# An antibody Fv against a DUF2783 domain-containing protein

The binder covered a largely helical surface of a DUF2783 domain-containing protein, where acidic and basic side chains lay beside exposed hydrophobic ones.

Target sequence: MPGITDPDELKFLESVFEEACRVSKVSRDSPEAENMALKLMLLHQSGVDDRGQLLEATIALADPDADQG

Starting Fv: VH: EVQLVQSGAEVKKPGSSVKVSCKASGYTFSSGYMSWVRQAPGQGLEWMGEINTNNGNTYYAQKFQGRVTITADESTSTAYMELSSLRSEDTAVYYCARDEDSGNPTIYYWGQGTLVTVSS VL: NFMLTQPHSVSESPGKTVTISCTRSSGNIGIYNVQWYQQRPGSAPTTVIYRSNKRPSGVPDRFSGSIDSSSNSASLTISGLKTEDEADYYCQSYDSSLSEYVFGGGTKLTVL

The predicted pose of the binder on its target:
């Protein structure tokens, strides 16, 4: 998590990030995961502290090629 | 070919514990999540928890928190689910199941199931 | 937390179309992916729909999934019904408040 130096803040954001990747079935090493991590950090820095809100907003970016069958 | 082979059926007394094994073959064991799902006779599916076989992180359904322990042994490509303080309502078929950790879970492989009977 | 409610049973004739509903009792069903599993008698489940509307390789295109935000439900639709489709069907979604997956109660499909 770039720009994060507080160990407790880092642990919190890492936990949300792992959950988002798990639910979205996105590999942590993928470009999608990199975008999710960035979105998560920006949301938190903007004042969103609720885990549920952070998770839901992060999941919304899990599929940048959102496809309609 | 991916296979998940589970340990055999067990009969247990109330208050004891059971440990079900799930041996994986045909893929890189540390590449995804292994889930445990149970099904009581005549009932539906119930998610118990899962383990990230890459980093060992575990996730448990609240109903089983404190009674279930999920582990993995990479050297034998085997996952385990241990359920303690067994009651008669824990009688069920226990399944291991996994998906690919890729973002395309097109195949969800299931073990054959392990019947655990809890009776006096 | 929430429940996923499915009809207990549905039936329809071969060649026809059936829809199985899965209603989420709280929270927005459209946020988290919905999976659908088929379980034939005596067998382990198999995935027929993932990410709400996608089919795994090998699943016939007569299986489709959809989301209806107004009723807060997901649907599995099976067209051109075949006798081999007779099975139990389960939906699954994610409970973010408990960080766990939830299955629906299951629907027995009878093909008559």
């Amino acid at each position: 998590m770039p720009g994060i130096t507080d160990p407790d803040e880092l642990k919190f954001l890492e936990s949300v990030f792992e959950e988002a990747c798990r639910v979205s079935k996105v590999s942590r090493d993928s470009p999608e995961a990199e975008n999710m991590a960035l979105k998560l950090m920006l949301l938190h820095q903007s004042g969103v502290d609720d885990r549920g809100q952070l998770l839901e907003a992060t999941i919304a970016l899990a599929d940048p090629d959102a496809d309609q069958g | 070919e991916v296979q998940l082979v589970q340990s055999g059926a067990e009969v247990k007394k109330p208050g004891s514990s059971v440990k079900v094994s799930c041996k994986a073959s045909g893929y890189t064991f540390s590449s995804g999540y292994m889930s445990w799902v149970r099904q009581a006779p005549g009932q539906g599916l119930e998610w118990m928890g899962e383990i990230n076989t890459n980093n060992g992180n575990t996730y448990y359904a609240q109903k089983f928190q404190g009674r279930v322990t999920i582990t993995a042994d990479e050297s034998t490509s085997t996952a385990y689910m241990e359920l303690s303080s067994l009651r008669s309502e824990d009688t069920a078929v226990y399944y291991c199941a996994r998906d690919e950790d890729s973002g395309n879970p097109t195949i969800y492989y299931w073990g054959q199931g392990t019947l655990v009977t809890v009776s006096s | 937390n929430f429940m996923l409610t499915q009809p207990h049973s549905v039936s329809e004739s071969p060649g026809k179309t059936v829809t199985i509903s899965c209603t989420r009792s709280s929270g927005n069903i459209g946020i988290y992916n919905v999976q659908w599993y088929q379980q034939r008698p005596g067998s382990a489940p198999t995935t027929v729909i993932y990410r709400s509307n996608k089919r795994p390789s090998g699943v016939p295109d007569r299986f489709s999934g959809s989301i209806d935000s107004s009723s807060n439900s997901a649907s599995l639709t099976i067209s051109g019904l075949k006798t081999e489709d007779e099975a139990d069907y389960y939906c699954q979604s994610y409970d973010s408040s408990l960080s766990e997956y939830v299955f629906g109660g299951g629907t027995k499909l009878t093909v008559l």

At the outset, the heavy chain hydrogen-bonded to target E18 and formed salt bridges with target R22 and K25, while the light chain covered target E19, V23, E56 and I59. Numbering is sequential along each chain, and below, residues without a chain label belong to the target.

All structures and binding verdicts here came from computation, not experiment. Each variant was compared with its parent, the best design up to that point.

## Heavy-chain S102->T; light-chain I31->T, Y101->W

With these three mutations, predicted binding improved. In CDR-L3, light-chain W101 packed against V23 and K25, which the tyrosine had only grazed, plausibly because the larger ring reached farther. Heavy-chain T102 settled against S27, and light-chain T31 kept the contact with E56. No mutation could be credited alone, and all three passed into the new parent.

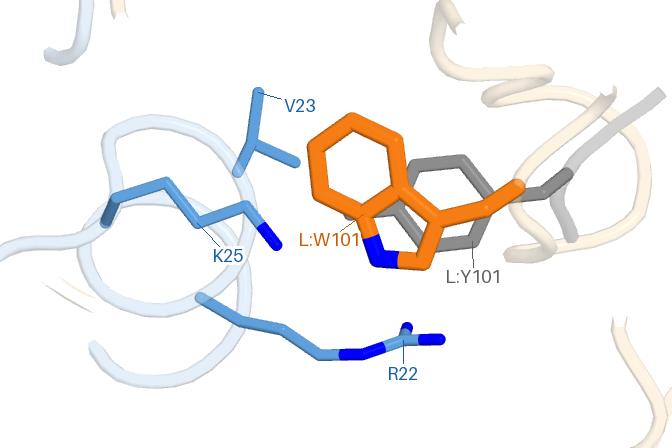
Light-chain Y101->W, with the old side chain gray, the new one orange, and target R22, V23 and K25 blue. Only one of the repeated predictions is pictured each time, with dashes for its possible hydrogen bonds; a bond that most other predictions lack is treated as absent in the text.

## Heavy-chain N55->D, E100->F; light-chain S96->D, E100->R

The binder bearing these mutations fell far short of the parent in the predictions and could not be placed reliably. Heavy-chain N55 had hydrogen-bonded to E18, and heavy-chain E100 to the S27 backbone. Repulsion may have contributed, since the old pose would put new acids near E18 and E19 and an arginine near R22.

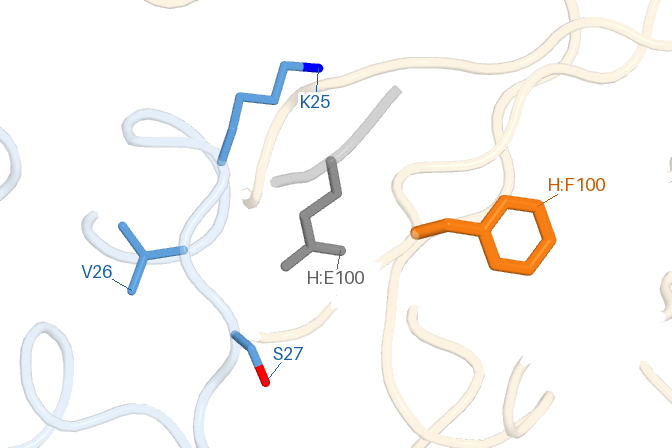
Heavy-chain E100->F, laid onto the parent's pose, beside target K25, V26 and S27.

## Heavy-chain Y33->N, Y59->N; light-chain R51->N, Y94->W

These mutations seemed to diminish modelled affinity. Both heavy-chain tyrosines had lain against R22, and the smaller asparagines did not replace that packing. Light-chain N51 lost the arginine's bonds to E32 and the backbone of S24 and K25. The Fv adopted a different pose, with light-chain W94 against K25 instead of E19, R22 and V23.

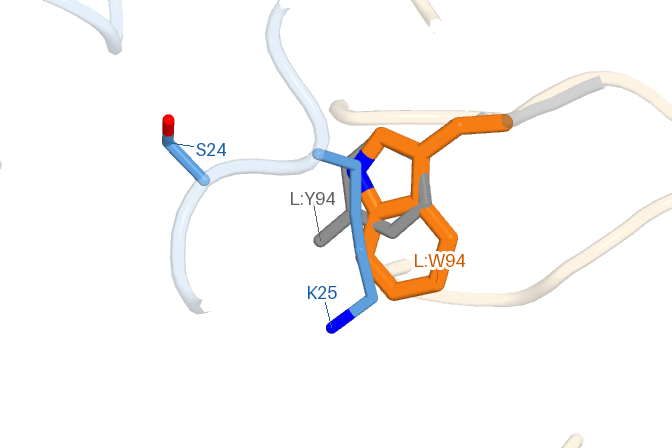
Light-chain Y94->W near target S24 and K25, with the parent laid onto the variant's pose.

## Heavy-chain E50->D, T102->S; light-chain Y94->F

This combination was expected to weaken binding severely, and no dependable pose emerged. Shortening heavy-chain E50 may have strained its salt bridge with R22, while light-chain F94 lacked the hydroxyl available for hydrogen bonds to E19 and R22. Heavy-chain T102 had rested on S27. Even conservative substitutions can remove the atoms that make a contact.

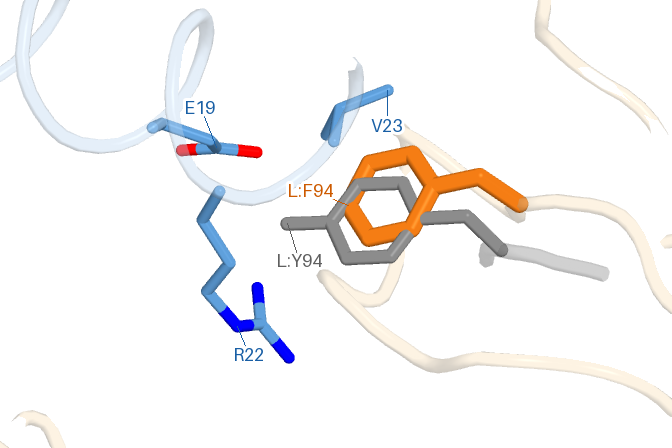
Light-chain Y94->F beside target E19, R22 and V23.

## Heavy-chain Y59->W; light-chain Q35->W, W101->Y

With these mutations, predicted binding held steady, and the parent was retained. Light-chain Y101 gave up packing with V23 but kept K25 and hydrogen-bonded to the R22 backbone. Light-chain W35 covered S24 and K25, and heavy-chain W59 exchanged a hydrogen bond to E18 for packing. Gains and losses may have cancelled.

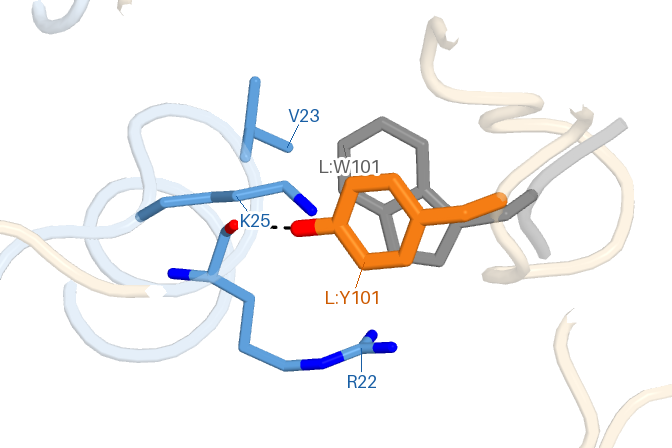
Light-chain W101->Y beside target R22, V23 and K25.

## Heavy-chain S31->R; light-chain Y32->V, R51->F, S99->W

The binder bearing this set was predicted to underperform the parent. Light-chain V32 lost the tyrosine's packing against V23 and I59, and light-chain F51 traded polar bonds for contact with A60, L61 and A62 as the pose shifted. New contacts, including heavy-chain R31 with D29 and light-chain W99 with E19, apparently did not compensate.

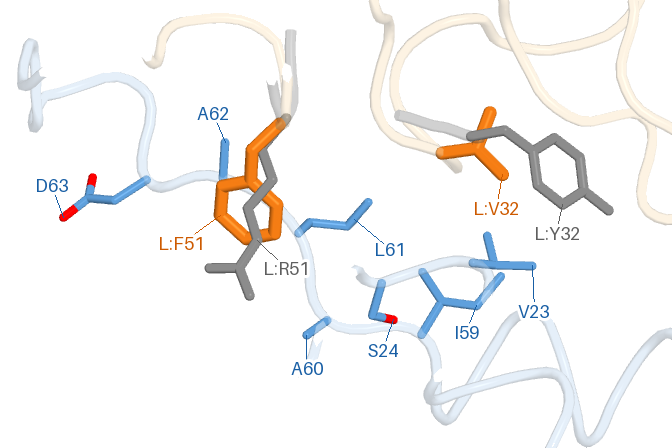
Light-chain R51->F and Y32->V among target V23, S24 and I59 through D63.

## Heavy-chain T102->S; light-chain G30->R, T31->V, N33->G

These mutations seemed to enhance computed affinity. In CDR-L1, light-chain V31 reached I59 as well as E56, a sensible pairing of aliphatic side chains, and light-chain R30 met Q68. Light-chain Y32 regained an earlier hydrogen bond to E56, while light-chain G33 and heavy-chain S102 made no lasting contact. All four mutations entered the new parent, their separate contributions unresolved.

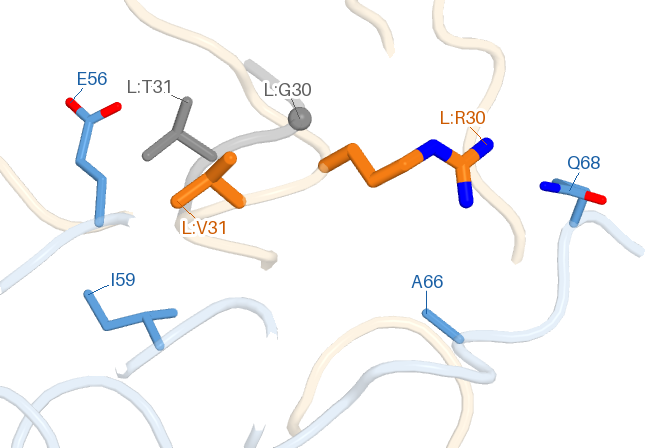
Light-chain T31->V and G30->R beside target E56, I59, A66 and Q68.

## Heavy-chain N52->D, I107->L; light-chain W101->Y

This trio was expected to weaken binding greatly. In CDR-H2, heavy-chain D52 left E18 for a salt bridge with R28. The pose shifted, and heavy-chain Y33, N55 and N57 also lost their hydrogen bonds to E18. Light-chain Y101 merely brushed the patch that tryptophan had covered, while heavy-chain position 107 stayed out of contact.

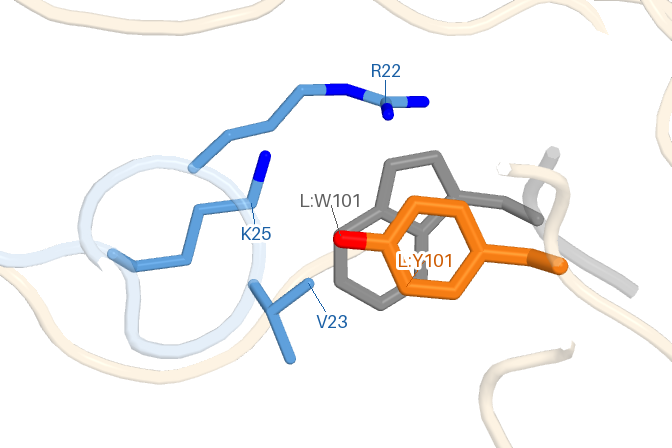
Light-chain W101->Y with target R22, V23 and K25.

## Light-chain W101->Y

With light-chain W101->Y alone, predicted binding weakened sharply. Tyrosine made a hydrogen bond to the R22 backbone but surrendered the packing against V23 and K25. Broad nonpolar contact appeared to be worth more here than that bond, suggesting that the accompanying mutations or the different parent had cushioned this exchange when it was tolerated earlier.

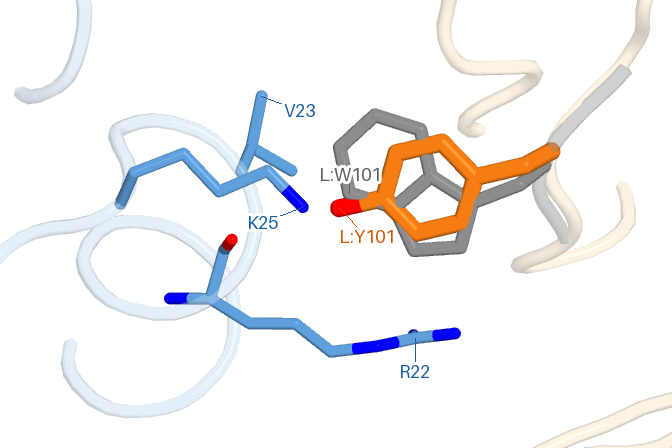
Target R22, V23 and K25 around light-chain W101->Y.

## Heavy-chain G32->S

The binder bearing heavy-chain G32->S performed like the parent in the predictions and was not adopted. Neither residue at this CDR-H1 position engaged the target steadily, and added packing between heavy-chain D99 and K25 made no evident difference.

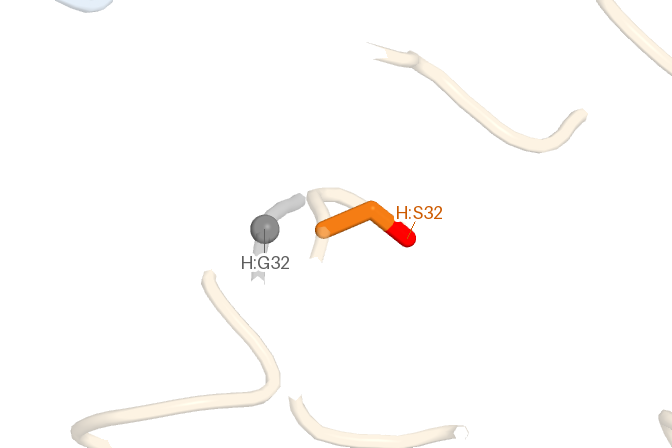
Heavy-chain G32->S, with no target residue close enough to draw.

## Heavy-chain D101->L

Heavy-chain D101->L seemed to leave modelled affinity intact, and the parent stood. This CDR-H3 position lay at the margin, where aspartate skimmed S27 and leucine skimmed K25. Heavy-chain Y33 lost its hydrogen bond to E18 without apparent cost.

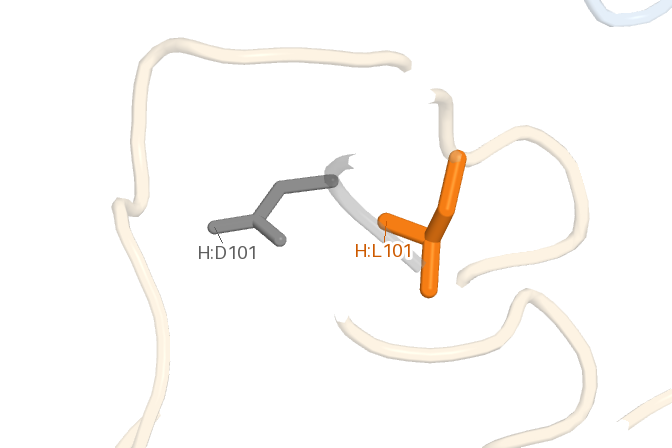
Heavy-chain D101->L, with the parent laid onto the variant's pose and no target residue near enough to draw.

## Heavy-chain G32->S, E100->G; light-chain W101->Y

These mutations were expected to weaken binding markedly. The heavy-chain positions had little or no target contact before or after. Light-chain Y101 replaced packing against V23 and K25 with a hydrogen bond to K25, and backbone bonds involving R22 and A62 disappeared elsewhere. The result resembled that of the tyrosine alone.

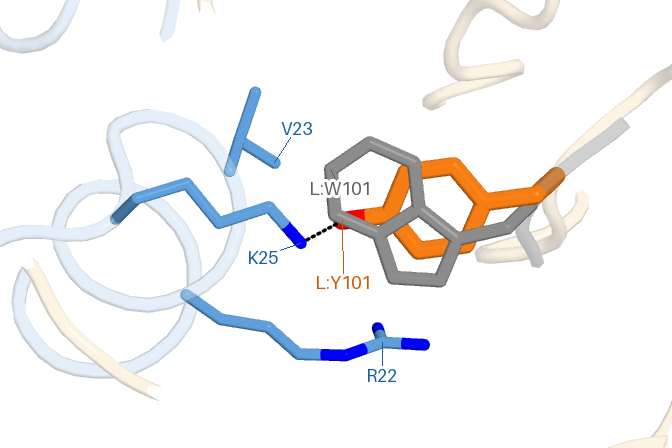
Light-chain W101->Y next to target R22, V23 and K25.

## Heavy-chain Y33->E, Y59->F, I107->V; light-chain Y32->R

With this set, predicted binding fell steeply, and the Fv's placement became uncertain. Both heavy-chain tyrosines had bonded to E18 and lain against R22, while light-chain Y32 had engaged E56 and I59. Heavy-chain I107 had made no stable contact. Replacing three interface tyrosines, two with charged residues, probably disturbed both sides of the site.

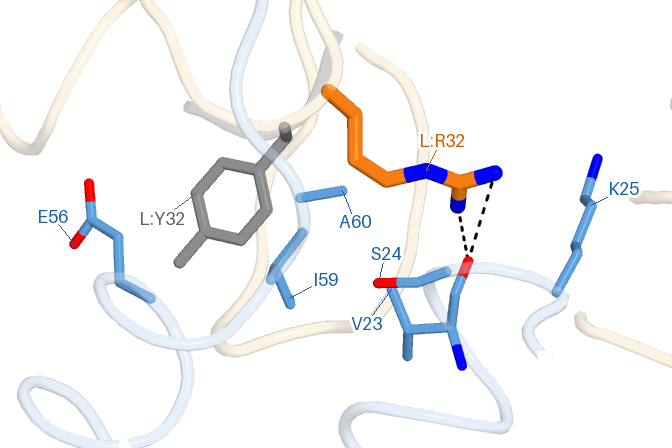
Light-chain Y32->R among target V23, S24, K25, E56, I59 and A60.

## Heavy-chain N52->D, T106->A; light-chain W101->Y

The binder bearing these mutations was computed to underperform the parent. Heavy-chain D52 paired with R28 but sat near the like charge of E18, which lost hydrogen bonds from heavy-chain Y33 and Y59. Light-chain Y101 again substituted hydrogen bonds for packing, and heavy-chain A106 dropped a faint contact with K25. The contacts did not explain why the penalty was milder than for tyrosine alone.

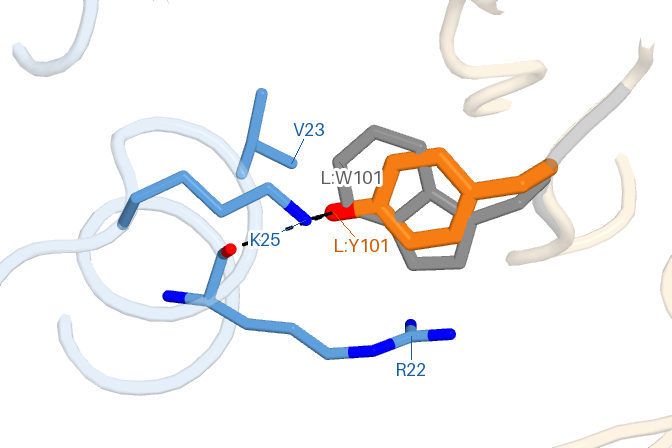
Light-chain W101->Y near target R22, V23 and K25.

## Heavy-chain Y59->M

Heavy-chain Y59->M seemed to enhance predicted affinity, and this variant became the parent. The CDR-H2 tyrosine had bonded to E18 and rested on R22, whereas methionine made no persistent contact, so local contacts did not explain the gain. The benefit may have been indirect: although some bonds were lost elsewhere, heavy-chain D99 gained a salt bridge with R22, light-chain R51 bonded to the V23 backbone, and light-chain S99 bonded to E19.

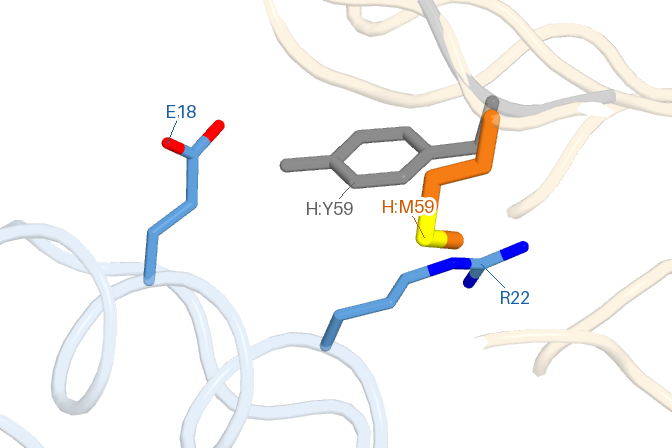
Heavy-chain Y59->M beside target E18 and R22.

## Heavy-chain S102->Y; light-chain R30->G, V31->I, W101->Y

This combination was expected to weaken binding substantially. The pose shifted, and light-chain Y101 only grazed R22, V23 and K25, where tryptophan had fitted closely. Light-chain G30 lost the arginine's glancing contacts around Q68. Light-chain I31 preserved packing with E56 and I59, and heavy-chain Y102 added some with S27, apparently too little to compensate.

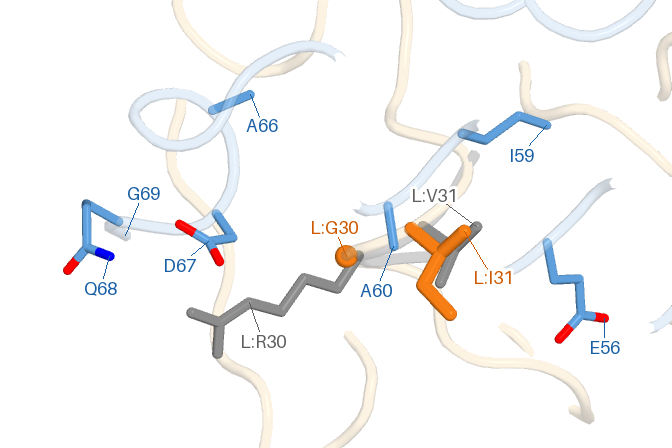
Light-chain V31->I and R30->G beside target E56, I59, A60 and A66 through G69.

## Heavy-chain N52->D

With heavy-chain N52->D alone, predicted binding weakened. Aspartate again exchanged the hydrogen bond to E18 for a salt bridge with R28. Heavy-chain N55 and N57 also released E18, and heavy-chain D99 lost its bridge to R22. An amide can donate a hydrogen bond to glutamate whereas a carboxylate repels it, which probably unsettled the neighbouring bonds.

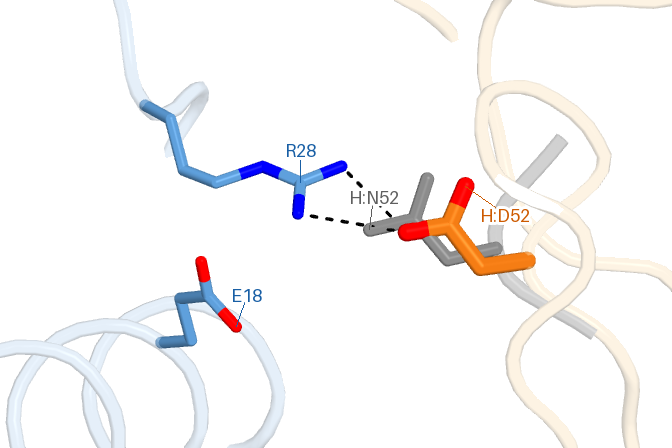
Heavy-chain N52->D with target E18 and R28.

## The final design and what the target wanted

The best design was the heavy-chain Y59->M variant, which also carried light-chain G30->R, I31->V, N33->G and Y101->W relative to the start. It was predicted to bind far better than the starting Fv, with a confidently modelled interface.

Final Fv: VH: EVQLVQSGAEVKKPGSSVKVSCKASGYTFSSGYMSWVRQAPGQGLEWMGEINTNNGNTMYAQKFQGRVTITADESTSTAYMELSSLRSEDTAVYYCARDEDSGNPTIYYWGQGTLVTVSS VL: NFMLTQPHSVSESPGKTVTISCTRSSGNIRVYGVQWYQQRPGSAPTTVIYRSNKRPSGVPDRFSGSIDSSSNSASLTISGLKTEDEADYYCQSYDSSLSEWVFGGGTKLTVL

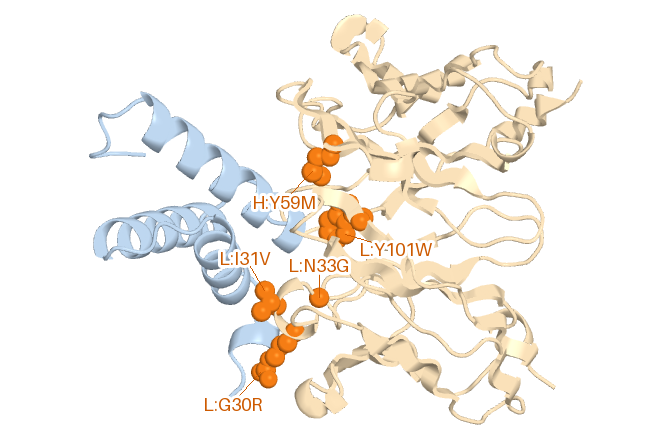
The final complex, with the target pale blue, the binder pale orange and side chains that differ from the start as orange spheres.

The predictions favored tryptophan at light-chain position 101, spread over R22, V23 and K25, and neutral hydrogen-bond donors around E18, supplied by heavy-chain N52, N55 and N57. They also preferred methionine to tyrosine at heavy-chain position 59, for unclear reasons.

Other preferences rested on contacts and combined mutations. Acidic heavy-chain E50 and D99 matched the basic patch of R22 and K25, with aromatic heavy-chain Y33 against R22. Light-chain Y94 and S99 offered hydroxyls to E19, light-chain R51 held the stretch from V23 to K25, and light-chain V31 and Y32 provided aliphatic and aromatic packing at E56 and I59.

The predictions argued against placing an acid beside E18, stripping several interface tyrosines together, or trading the tryptophan's packing for a tyrosine's hydrogen bonds.